User: What chemical problem does this site on a putative SPP1-family phage head-tail adaptor from Bacillota pose for a nanobody?

Target: MYNEIIKLRKIDRTYDEVGEPIETSTEIEVYAKILSIGQQEFYMAHTAGLKPELKFEIADYLDYQNESEIEHEGKIYRVLKTYRKSSKALEITVYGGVDLATS

Starting nanobody: QVQLVESGGGPVEAGGSLRLSCAASGRDFAIYDAAWFRQAPGKEREFLSVLWAHDGVTSIADSVKGRFTMSRDPAKITVYLQMNGLKPEDTAVYYCAAKGLGSVSTKPRRVSWDDWGQGTQVTVSS

Predicted complex (target, then binder):
């Protein structure tokens, strides 16, 4: 069931001539379900130097617009890959959950 | 937050090469953008290079383009600065910096780097 809430976060970050970061970002809330990461999928990702932590499924791939980050339960993750599971559903594999800064 | 430790500095003769490392602990550069800066005595901090975590793309400041390159080893939670053709004017303390996840904003905003290393000294003799 799609009973988890995640935020798809699109971050646009550039660096000026002196190296100071300049950002804009947007968020969209979508419903998702949490999927297991299979042993073979985990192994192949690690062989490529990746460490997947969670996998989400959203019901409509059109809600995903190449966002680079996902927030779930106060943690922010980097999107590692996506996979079109069916004609509509999209799997999103994420890594590196970091607590959202409060200050 | 991530702790950053630079290494690989030291004395080197002009024309020589050094490879600096910046090791992260806790989390890694799969999430954090990384940069190299340097600061010579009595001068302002100078931006050298940045690596975007998302795709590993790098940008190098014009002042060192062609001599310095930046890279990442995600499996070891390390970024590198390869410095070739070193000159006495490259003498400085070299710092790495990390920038993690952004806050929500619909307008461009200037923000700060989240974490800095303590620096590693590079001294180029003529």
């Amino acid at each position: 069931m799609y009973n988890e809430i995640i935020k798809l976060r699109k971050i646009d970050r550039t660096y000026d001539e002196v190296g100071e970061p300049i950002e804009t970002s947007t968020e969209i809330e979508v419903y998702a379900k949490i999927l297991s990461i299979g042993q073979q999928e985990f192994y192949m990702a690690h062989t490529a130097g990746l460490k997947p932590e969670l996998k989400f499924e959203i019901a409509d791939y059109l809600d995903y617009q190449n966002e680079s980050e996902i927030e779930h339960e106060g943690k922010i993750y980097r999107v590692l890959k996506t996979y079109r599971k069916s004609s509509k559903a999209l799997e999103i594999t994420v890594y590196g959950g970091v607590d959202l800064a409060t200050s | 937050q991530v702790q950053l430790v630079e290494s690989g500095g030291g004395p080197v003769e002009a024309g020589g090469s050094l490879r600096l490392s910046c090791a992260a602990s806790g989390r890694d550069f799969a999430i954090y953008d990384a940069a190299w800066f340097r600061q010579a005595p009595g001068k302002e901090r100078e931006f050298l290079s940045v690596l975007w975590a998302h795709d590993g793309v790098t940008s190098i400041a014009d002042s060192v383009k062609g001599r310095f390159t930046m890279s990442r080893d995600p499996a070891k939670i390390t970024v590198y600065l390869q410095m070739n053709g070193l000159k006495p004017e490259d003498t400085a303390v070299y710092y790495c910096a990390a920038k993690g996840l952004g806050s929500v904003s619909t307008k461009p905003r200037r923000v700060s780097w989240d974490d800095w290393g303590q620096g590693t000294q590079v001294t180029v003799s003529s």

Reply: The site is mostly strand, rich in charged side chains with scattered hydrophobic ones, so a binder must satisfy polar groups while finding surface to pack against. Initially, the binder's CDR3 pairs with the backbone of target P21, E23 and S25, its CDR1 lies against target Y95, and its CDR2 covers target Y15. Numbering is sequential along each chain, with no antibody scheme. All structures and outcomes here are computed, and none has experimental confirmation.

User: Each candidate is compared with the incumbent, the best design so far. Would R110L in CDR3 be worth keeping?

Reply: Not especially; predicted binding barely changes. The arginine forms a salt bridge with target D16 and packs on I22, whereas leucine rests against target E20. That bridge appears dispensable here.

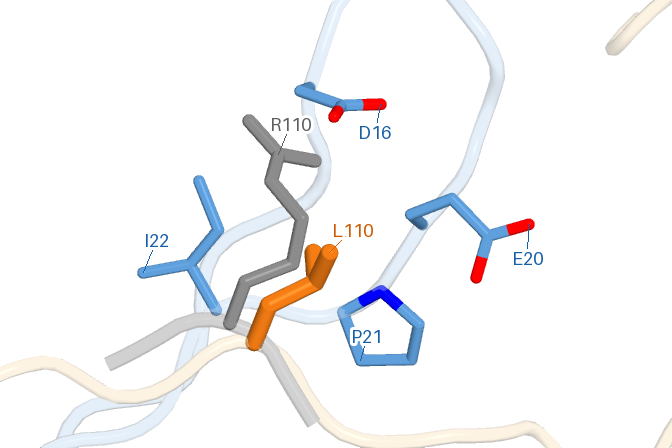
R110L near target D16, E20, P21 and I22, with the old side chain gray, the new one orange and target residues blue. Here and below, any dashes link polar atoms that lie close in one sampled model; the discussion ignores those that don't recur across predictions.

User: Could I31V in CDR1 weaken the interaction?

Reply: Unlikely; it is predicted to stay similar. The shorter valine packs on target R78 and Y95, giving up G96, V98 and a backbone hydrogen bond to R78. Binder G100 now bonds to that arginine, perhaps compensating.

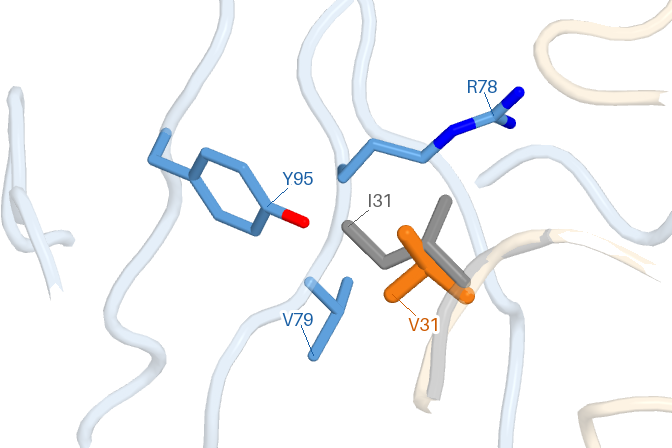
I31V near target R78, V79 and Y95, with the old binder laid onto the new pose.

User: Is K99R in CDR3 likely to make the binder stickier?

Reply: Yes, it is predicted to be stickier, and becomes the incumbent. Lysine merely packs on target R13, while arginine forms a salt bridge with target E23. Its broad guanidinium group may suit that carboxylate well enough to offset the like charge of R13 nearby. The pose also shifts: binder F47 gains packing on target E20 and P21, while binder D33 loses target R13 and Y15.

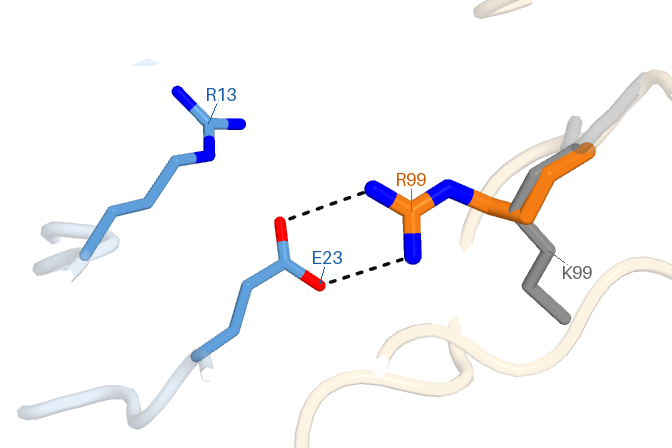
K99R near target R13 and E23, with the old binder laid onto the new pose.

User: Gain, loss or no change from V111I in CDR3?

Reply: No real change is predicted. Both side chains pack on target P21 and E23, so the extra carbon seems to fit without adding much.

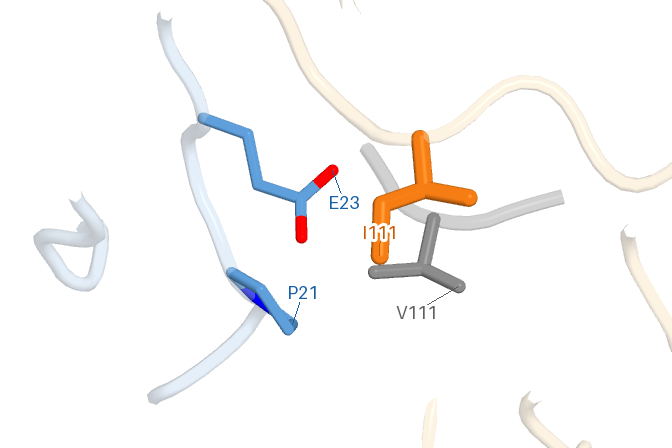
V111I beside target P21 and E23.

User: Would A53Q+S59E+K107L+P108Q be worth adopting?

Reply: No, predicted binding declines sharply, and no reliable pose emerges. In the incumbent, CDR2's S59 packs on target Y15 and A53 grazes target R78, while CDR3's K107 and P108 skim the target strand around E23. Burying a charge against the tyrosine or freeing the loop of its proline could be costly, but no single mutation can be blamed.

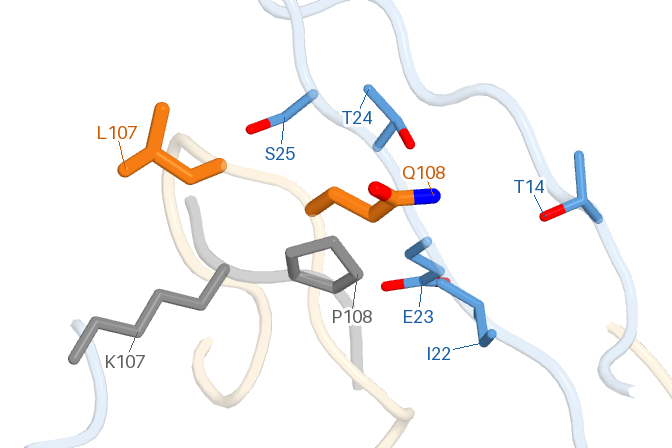
P108Q and K107L near target T14, I22, E23, T24 and S25.

User: Could L101P+G102Q+S103P+S105R, all in CDR3, weaken the interaction?

Reply: Unlikely; the prediction is stronger binding, making this the incumbent. Binder P101 keeps the leucine's packing on target I76 and V98, drops Y77 and R78, and adds a backbone hydrogen bond with target A101. Binder Q102 bonds through its backbone to target R9, P103 makes only light contact, and R105 retains the serine's backbone pairing with target S25. Binder D33 also regains its salt bridge with target R13. The prolines may stiffen the loop in a useful shape, though credit belongs to the set.

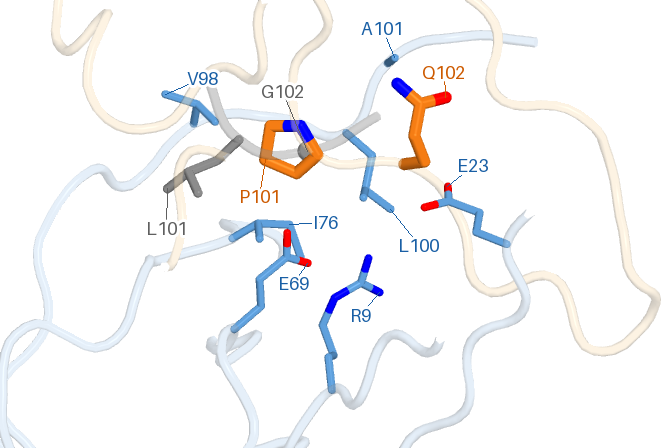
L101P and G102Q near target R9, E23, E69, I76, V98, L100 and A101.

User: Is H54L in CDR2 likely to make the binder stickier?

Reply: No, it is predicted to be less sticky. Histidine packs on target S68, whereas leucine only brushes S68, R78 and V79. A purely hydrophobic side chain may suit this rather polar patch poorly.

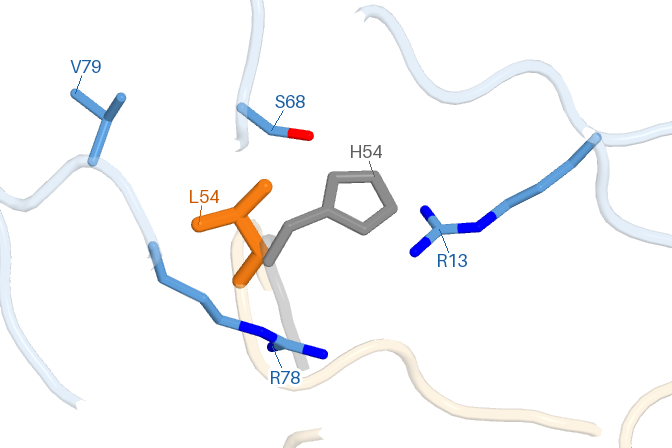
H54L near target R13, S68, R78 and V79.

User: Gain, loss or no change from R99K+P101L+P103S+R105S?

Reply: A large predicted loss, with no dependable pose. These CDR3 reversions remove the arginine that bridges to target E23 and both recently added prolines. Q102 remains, so it seems unable to sustain the earlier gain alone.

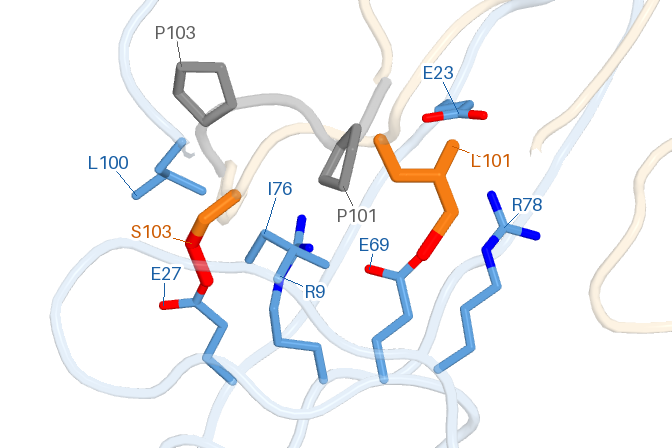
P101L and P103S near target R9, E23, E27, E69, I76, R78 and L100.

User: Would A30L in CDR1 be worth keeping?

Reply: Not especially; computed binding is about the same. Alanine grazes target L50 and Y95, and leucine adds only a glancing contact with G49, apparently finding no pocket to fill.

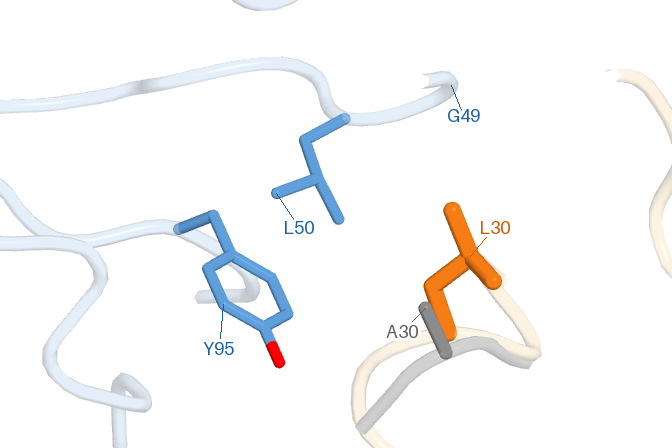
A30L near target G49, L50 and Y95.

User: Could H54W+P101L+P103S+R105S weaken the interaction?

Reply: Unlikely; it should stay similar, by prediction. Tryptophan extends the histidine's packing from target S68 to N66 and R78, and hydrogen-bonds to the backbone of target V79. Binder L101 spreads over the target patch around I76 but loses the bond to target A101, while S105 keeps the strand pairing.

The same three CDR3 reversions accompany a large predicted loss when combined with R99K. That suggests binder R99 matters, although the tryptophan could also be compensating here.

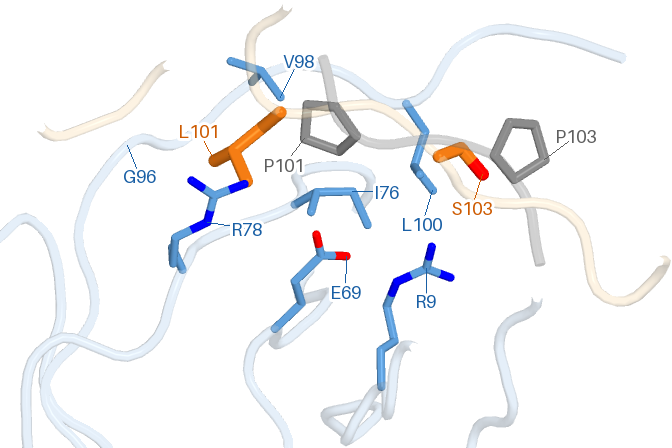
P101L and P103S near target R9, E69, I76, R78, G96, V98 and L100.

User: Is R27H+H54R+P101M+V104F likely to make the binder stickier?

Reply: No, it is predicted to be far less sticky. Binder H27 loses a faint contact with target V98, and R54 still packs on target S68. In CDR3, M101 and F104 touch more target residues than their predecessors, but the backbone bond to target A101 disappears, as does binder D33's bridge to target R13. Broader contact need not mean better fit, and the responsible mutation is unclear.

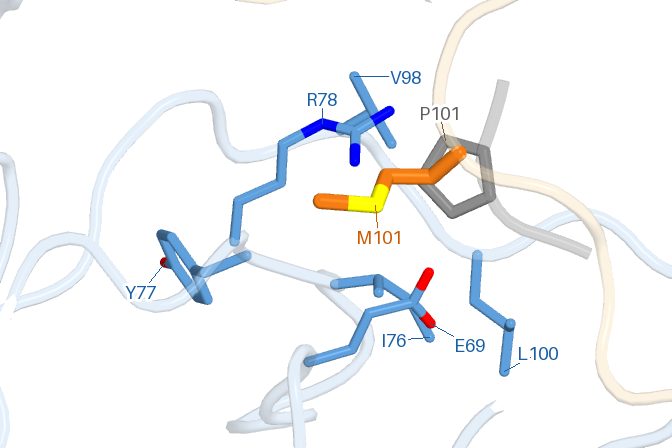
P101M near target E69, I76, Y77, R78, V98 and L100.

User: Gain, loss or no change from I31F+A53K+T106L+D114Y?

Reply: A predicted loss. Binder F31 packs on target Y95, G96 and V98 but lacks the isoleucine's backbone bond to R78. Binder K53 trades packing on that arginine for a salt bridge with target E69. In CDR3, L106 packs on target T26 and Y114 hardly engages. Loosening the hold on R78 may outweigh the new contacts, though no mutation is isolated.

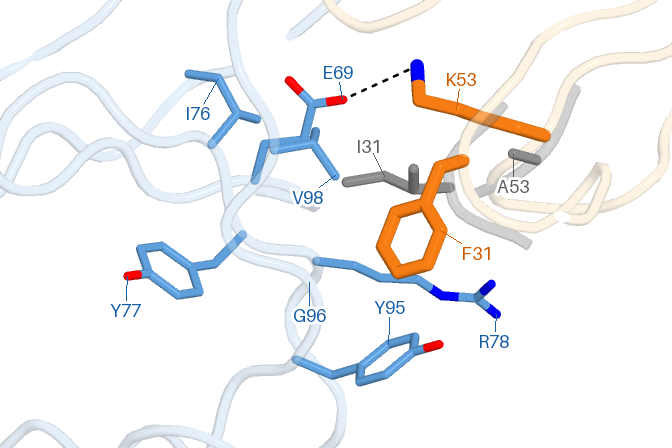
I31F and A53K near target E69, I76, Y77, R78, Y95, G96 and V98.

User: Would H54S be worth keeping?

Reply: Not especially; predicted binding barely moves. Serine only skims target R13, S68 and R78, so the histidine's packing on S68 seems expendable. Leucine's penalty may therefore come from its shape or lack of polarity.

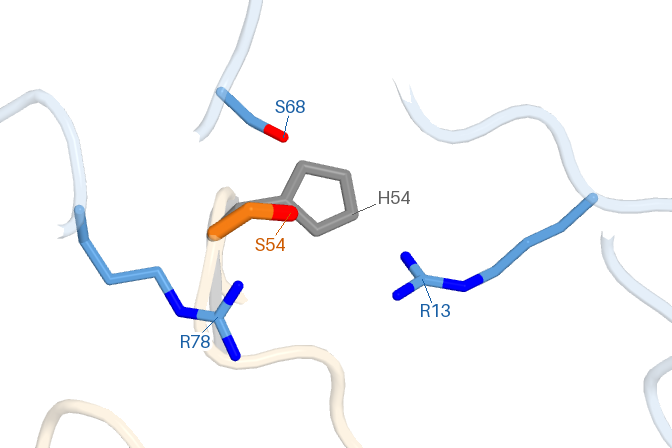
H54S near target R13, S68 and R78.

User: Could D28T+H54W+Q102G+T106G weaken the interaction?

Reply: Yes, weaker binding is predicted. T28 in CDR1 removes a like-charge approach to target E53, and W54 again bonds to the backbone of target V79. In CDR3, G106 gains a backbone bond to target T24, but G102 loses the one to R9, and binder P101 lets go of target I76 and A101. The glycines might make the loop too flexible, though their effect is not separable.

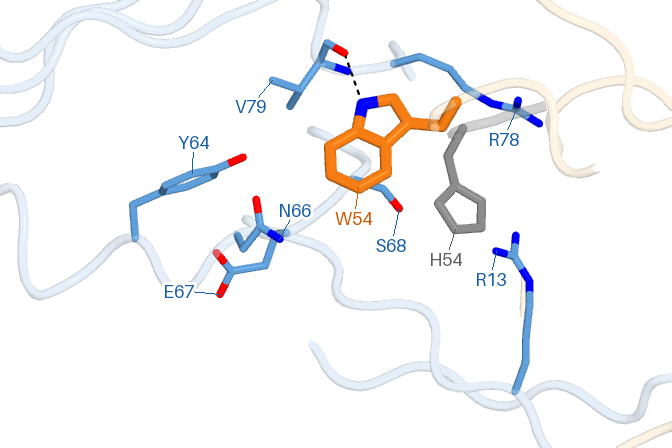
H54W near target R13, Y64, N66, E67, S68, R78 and V79.

User: Is T106S in CDR3 likely to make the binder stickier?

Reply: No, it is predicted to be less sticky. Threonine only brushes target T24 and S25, and serine gains a backbone bond to T24. However, the pose shifts, separating binder D33 from target R13, binder D62 from target V18, and binder P101 from target I76. Threonine's branching may help shape the loop, which would also fit the losses in candidates carrying leucine or glycine here.

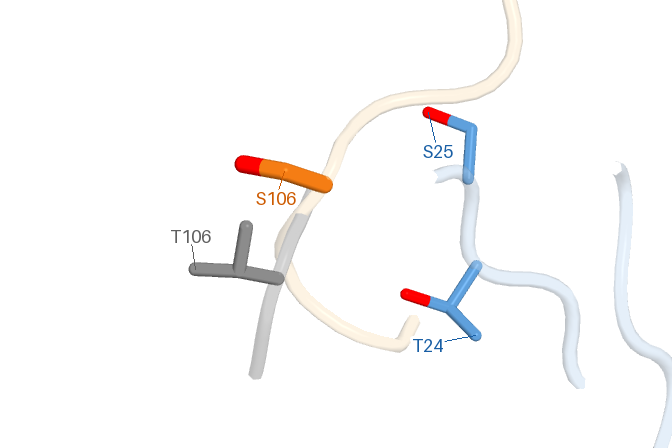
T106S beside target T24 and S25.

User: Gain, loss or no change from R27L in CDR1?

Reply: A predicted gain, and it becomes the incumbent. Arginine grazes target V98, while leucine has no lasting target contact, so direct contacts do not explain it. Elsewhere, binder A30's backbone bonds to target Y95 and framework K76 bonds to the backbone of target A48, suggesting that CDR1 settles differently.

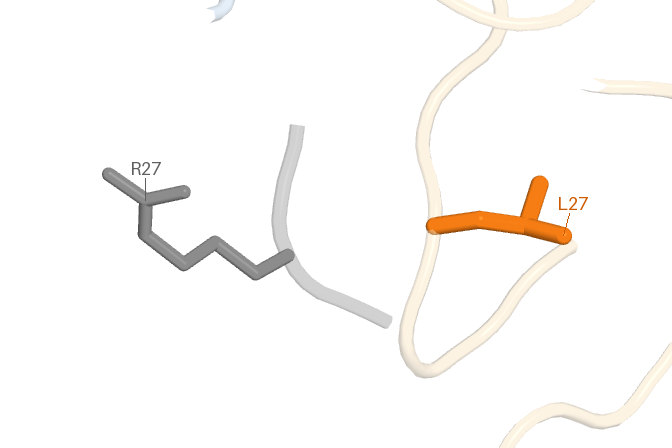
R27L with the old binder laid onto the new pose, and no target residue close enough to be drawn.

User: Would P101F+R105Q+R110K+D114I, all in CDR3, be worth adopting?

Reply: No, predicted binding declines. Binder F101 covers more of the target patch around I76 but loses the backbone bond to target A101. Binder Q105 preserves the strand pairing, K110 bridges to target D16 but no longer E20, and I114 makes no stable contact. CDR1 also loses contacts with target Y95, G96 and V98. The phenylalanine might crowd that neighboring loop, but it is not tested alone.

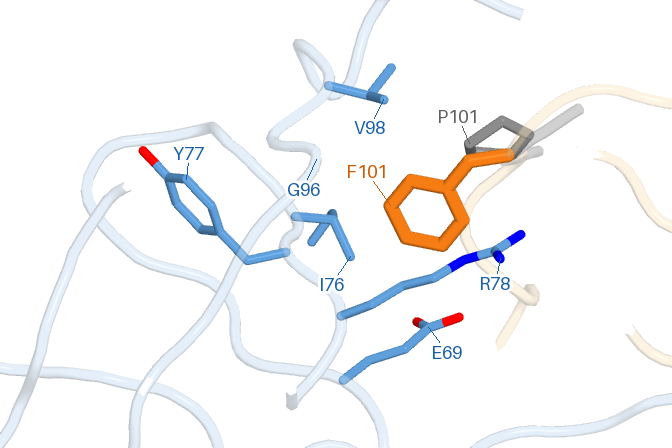
P101F near target E69, I76, Y77, R78, G96 and V98, with the old binder laid onto the new pose.

User: Which design is best overall?

Reply: The one carrying R27L+K99R+L101P+G102Q+S103P+S105R. Its predicted binding is far better than the starting design's, with moderate confidence in the modelled interface.

Final nanobody: QVQLVESGGGPVEAGGSLRLSCAASGLDFAIYDAAWFRQAPGKEREFLSVLWAHDGVTSIADSVKGRFTMSRDPAKITVYLQMNGLKPEDTAVYYCAARGPQPVRTKPRRVSWDDWGQGTQVTVSS

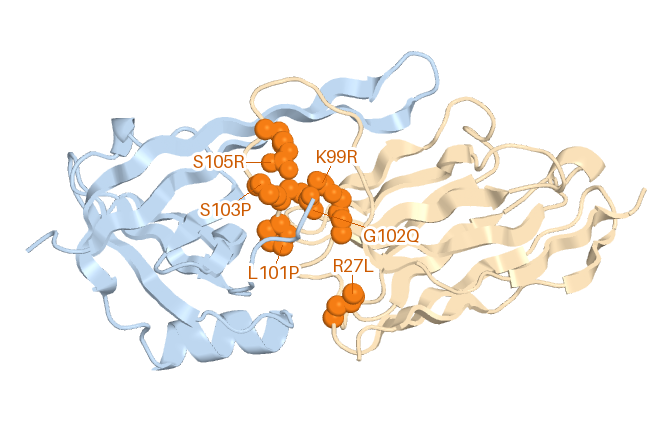
The whole final complex, with the target pale blue, the binder pale orange and side chains that differ from the start as orange spheres.

User: What does this target want from a binder?

Reply: The predictions favor a CDR3 that pairs through its backbone at 105, 109 and 111 with target S25, E23 and P21. Side chains there have some latitude, with valine or isoleucine fitting at 111. They favor arginine at binder 99, facing target E23, and threonine at 106. The P101, Q102, P103 and R105 set helps as a group, with P101 against target I76 and V98.

Around that core, the modelled interface uses aromatic binder F47 and W52 on the target stretch from R13 to P21, acidic binder D33 between target R13 and R78, and aliphatic binder I31 near target Y95. Binder 27 does better as leucine than arginine, 54 accepts histidine or serine, and 110 tolerates losing its charge.

The predictions argue against leucine at 54 and serine at 106. More tentatively, since the evidence comes from combined mutations, they discourage added glycines in CDR3 and bulky replacements at 31, 53, 101 and 104. Extra contacts seem to offer little here when they disturb the seating of the loops.